We started with an 85-residue minibinder that laid its third and fourth helices across a largely helical face of its target, a putative kinase from Microlunatus.

The target: MKQYPVRRATAPTLHLLASPDGSGTSDLARELERSHPAVRFTLDEWMQQLYRLPDDDPGYREFADRCTALIWDTAGQVLGAGTDAVLDWNLWSRSERTAWRDRARIAGFRAVVHLLPGRAGRSDPRFEEPCADEELEIRIVSPERKLPSSLD

The starting design: GLEEEIKRFFDRGFNPEDIEDFLKEVVADLDDDDLEKFIRKFIALFIKNVRKRKLDEQTKGKLFSKVQSFLLRVMKFHRRNLERR

Every structure and binding outcome here was estimated by computation, and none was measured.

On helix 3, I39, I43 and I47 rested on target L70, T74 and Q77, while binder E36 and R40 formed salt bridges with target R66 and D73. Helix 4 set F64 against a mostly hydrophobic patch, and L72 and M75 against target W46.

The first mutant combined K60R, G61A and F64L on helix 4. K60 had hydrogen-bonded to the backbone of target A81, G61 had grazed the surface, and F64 had covered target V39, V78, A81 and T83. It came out ahead in the prediction and became the incumbent, the design to beat. R60 added hydrogen bonds to target G82 and T83, A61 met target P37, and L64 kept target V78 and T83. Arginine's extra hydrogen-bond donors may have helped, though no substitution was tested alone.

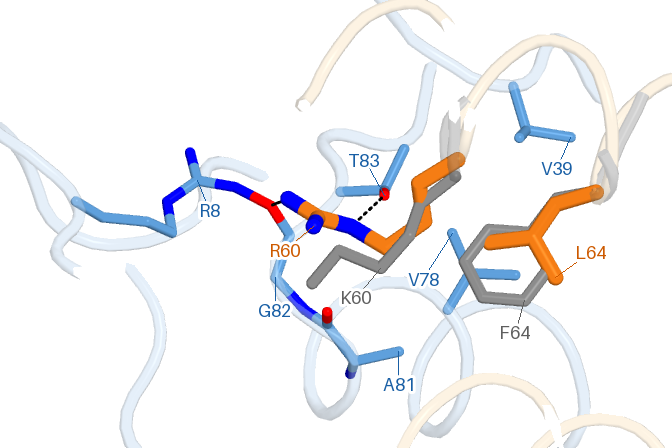
F64L and K60R near target V78, A81, G82 and T83, with old side chains gray, new ones orange and target residues blue. In every panel, a dashed line is a polar contact in that particular model; some don't hold up in repeat predictions, and the text doesn't count them.

Next came E57P, early in helix 4, where the glutamate had leaned on target P37. This mutant underperformed the incumbent in silico. The proline hardly reached that residue, so the lost packing or a more constrained backbone could explain it.

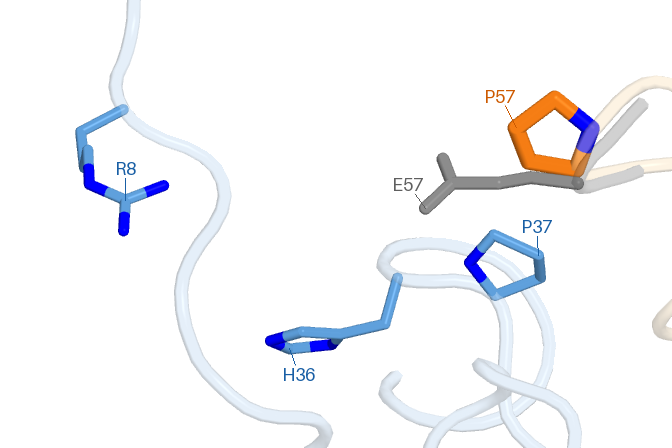
E57P beside target H36 and P37.

R60F and M75Y replaced the hydrogen-bonding arginine and a methionine nestled among target W46, Q49 and L50. The pair was inferior by the score. F60 lay against target A81 and T83 with no side-chain donors to offer, and Y75 traded target Q49 for L70. Either the missing bonds or the bulkier ring at 75 may have been the cost.

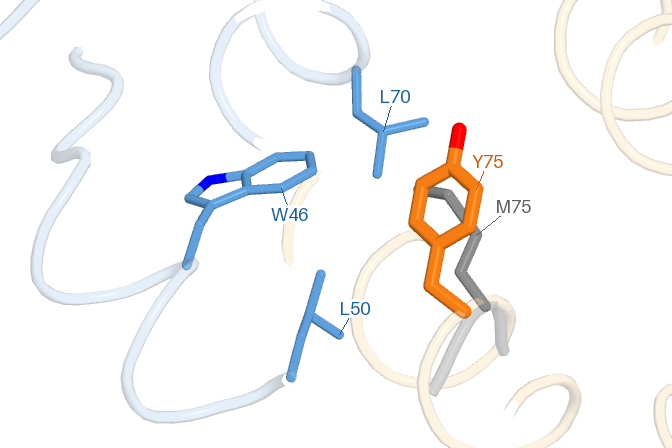
M75Y among target W46, L50 and L70, with the old binder laid onto the new pose.

K76E reversed the charge of a helix 4 residue that touched target Q49. The result was expected to be a stronger binder, and it took over as incumbent. Glutamate touched the same glutamine, so contacts did not explain the gain. Perhaps it eased repulsion from binder R79 and R80 or target R52.

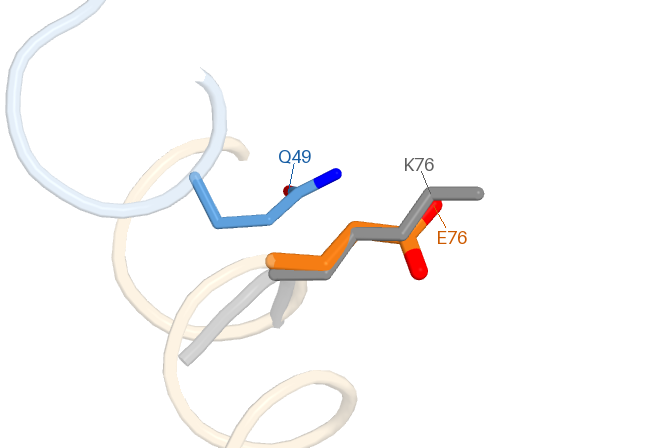
K76E next to target Q49.

Over on helix 3, E36L came with I43L. E36 had bonded to target Y51 and R66, and I43 had sat on target T74. This mutant fell far behind in the prediction. L36 touched target L70 but gave up both polar bonds, and although L43 kept its partner, binder I39 and R40 slipped off L70. The helix's fit had probably been disturbed.

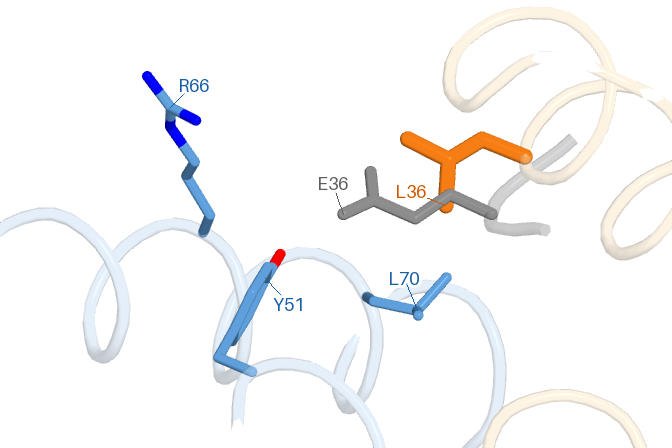
E36L with target Y51, R66 and L70.

Then A61G, M75A and R79L arrived together. A61 had touched target P37, M75 had lain beside target W46, Q49 and L50, and R79 had hydrogen-bonded to that Q49. A much weaker binder was predicted. G61 left target P37, A75 retained only target L50, and L79 exchanged its hydrogen bond for packing along target L50 to R52. The shorter side chains likely left gaps.

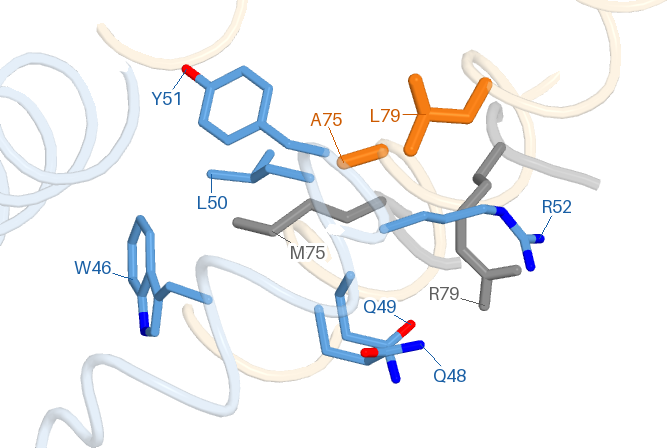
R79L and M75A facing target W46, Q49, L50 and R52.

Q58F, A61L and S65I put larger hydrophobic groups on helix 4, where Q58 and A61 had contacted target P37 and S65 had skimmed target E33, A38 and V39. By the score, the mutant was inferior. L61 stayed on target P37, but binder F58 and E57 let go of it, and I65 only brushed target V39. The added bulk apparently found nowhere to bury itself.

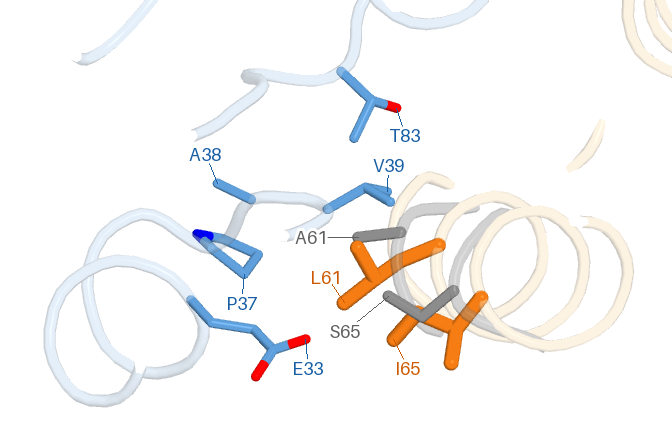
A61L and S65I near target E33, P37, A38 and V39.

L64E and R80S changed the leucine on target V78 and T83, plus a helix 4 arginine with no lasting target contact. This pair outperformed the incumbent in silico and replaced it. E64 preserved the packing and added a hydrogen bond to target T83, while S80 stayed clear and binder Q68 lost its hydrogen bonds to target R40 and W46. Glutamate may suit this spot by offering both a carbon stem and a polar tip, though the drop in positive charge could also have mattered.

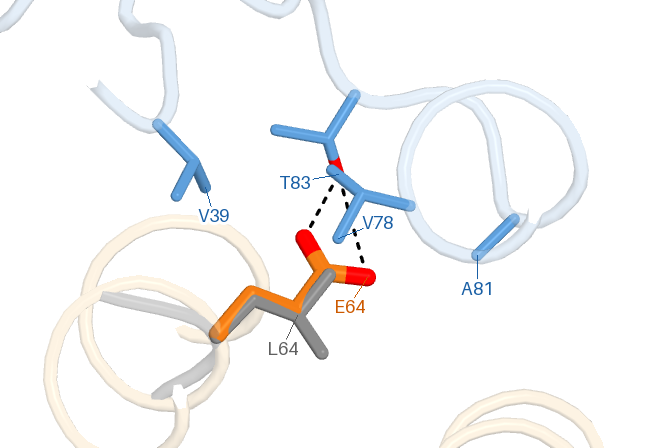
L64E against target V78 and T83.

The next mutant carried K41E, E64L and R73Y. Of the old residues, only E64 had engaged the target, at V78 and T83. The prediction put this one far behind. L64 packed without the hydrogen bond, Q68 regained its own bonds, and neither E41 nor Y73 settled on the target. These contacts could not apportion the blame.

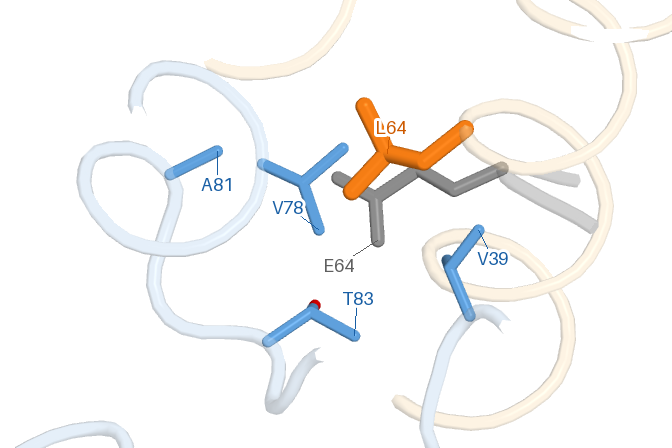
E64L against target V78 and T83.

What about R73Y alone, at that helix 4 position with no regular partner on the target? It also underperformed heavily in silico. Y73 still had no partner, but binder R79 lost its hydrogen bond to target Q49, and binder R40 its packing on target D73. The effect was presumably indirect, and it meant the previous loss could not be pinned on E64L.

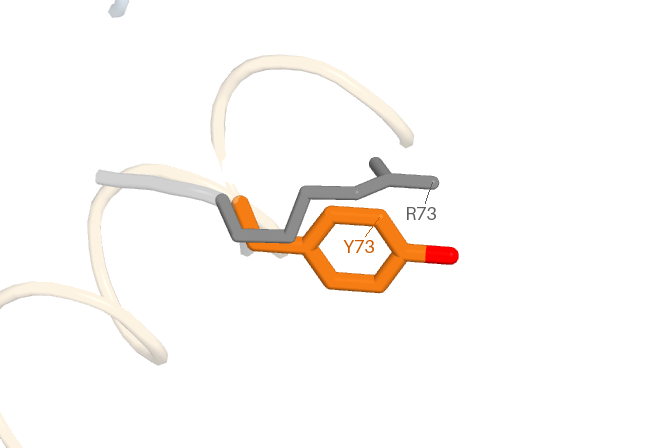
R73Y, with no target residue near enough to draw.

I6V and V26I, away from the interface on helices 1 and 2, were joined by M75L, at the methionine beside target W46, Q49 and L50. This mutant was far inferior by the score. It could not be placed reliably on the target, leaving no contacts to interpret. Altered packing within the binder or a poorly fitting branched side chain at 75 might have been responsible.

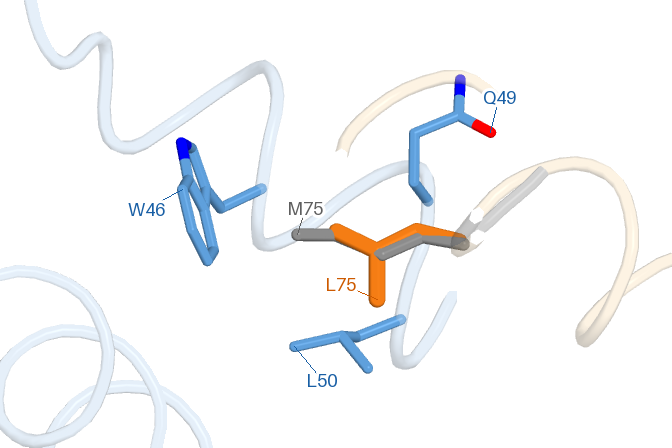
M75L with target W46, Q49 and L50.

I47K, S65K and E76R each added positive charge. I47 had rested on target Q77 and A81, S65 had sat at the rim, and E76 had touched target Q49. The mutant was expected to be a far weaker binder. No dependable pose emerged, but the result fit the idea that extra positive charge was unwelcome here.

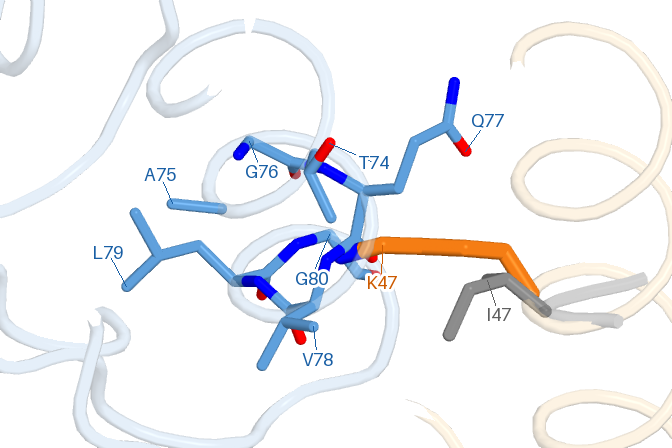
I47K near target Q77, V78 and G80, with the mutant laid onto the earlier design's pose.

I43L then returned by itself, where isoleucine had contacted target T74 and Q77. It came out well behind in the prediction. Leucine held only target T74, and over on helix 4, R79 and E83 lost contacts too. Since the two side chains are isomers, shape seemed to matter here beyond hydrophobicity.

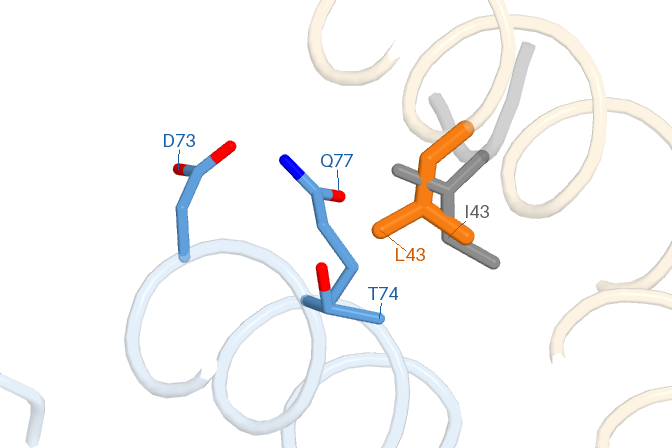
I43L beside target T74 and Q77.

One turn earlier on helix 3, I39V trimmed a carbon from the side chain lying on target L70. In silico, it underperformed by a wide margin. Valine lost that contact and only grazed target W46, suggesting that it was too short to span the gap.

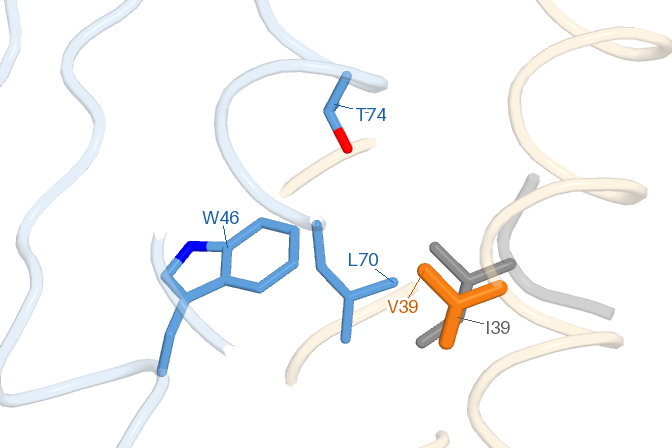
I39V among target W46, L70 and T74.

R40D reversed the charge of the binder arginine that lay across target L70 and paired with target D73. The prediction was for a much weaker binder, with no trustworthy placement. Most likely, the short aspartate removed the salt bridge and set one acid against another.

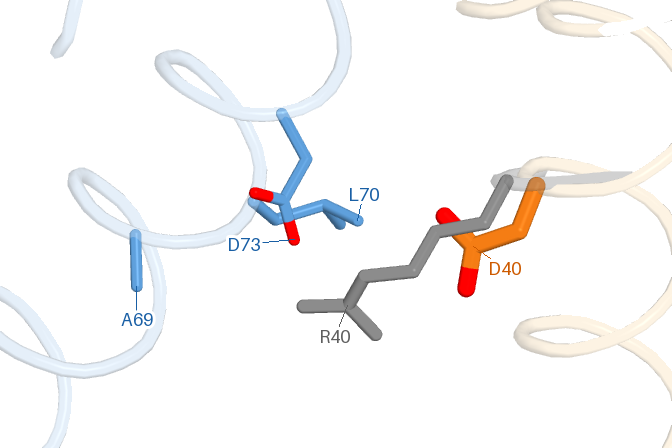
R40D near target L70 and D73, with the mutant laid onto the earlier design's pose.

I43Y put an aromatic ring where isoleucine had met target T74 and Q77. By the score, it was markedly inferior. Tyrosine touched target T74 and V78, while binder E64, Q68 and L72 each lost some packing. The ring may have been large enough to nudge helix 4 out of place.

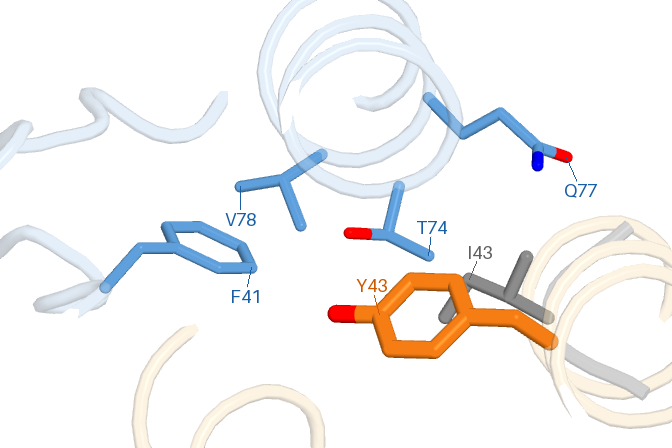
I43Y among target F41, T74, Q77 and V78.

So the best design overall was the incumbent established by L64E and R80S. It differed from the start by K60R, G61A, F64E, K76E and R80S, and it came out far ahead of that design in the prediction, with a confidently modelled interface.

Its sequence: GLEEEIKRFFDRGFNPEDIEDFLKEVVADLDDDDLEKFIRKFIALFIKNVRKRKLDEQTRAKLESKVQSFLLRVMEFHRSNLERR

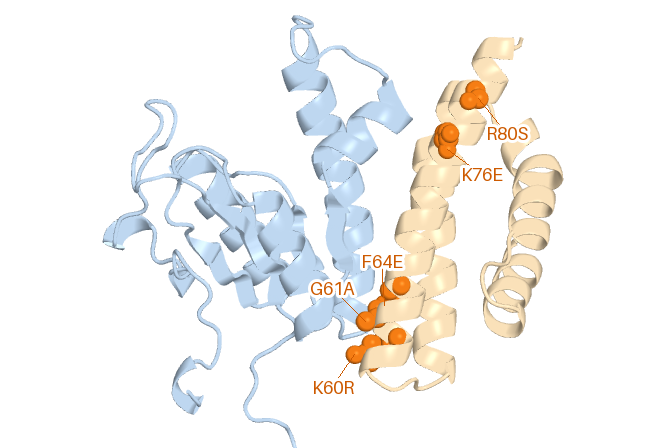
The final complex, with the target pale blue, the binder pale orange and the side chains changed from the start as orange spheres.

What, then, did this target want? On helix 3, the predictions favored isoleucines at 39 and 43, fitted to target L70, T74 and Q77, and arginine at 40 opposite target D73. Single substitutions supported each of these. Binder E36 and I47 also looked worth keeping, though they were only changed in combination.

On helix 4, they favored glutamate over lysine at 76. Evidence from combined substitutions pointed to a hydrogen-bonding arginine at 60, a small alanine at 61, a glutamate that both packed and bonded at 64, a flexible methionine at 75 beside target W46, and an arginine at 79 reaching target Q49.

The predictions argued against reshaping the helix 3 isoleucines, placing an acid opposite target D73, and piling hydrophobic bulk or positive charge onto the edges of the interface. They also favored keeping binder R73 over tyrosine, a reminder that a residue can matter without resting on the target.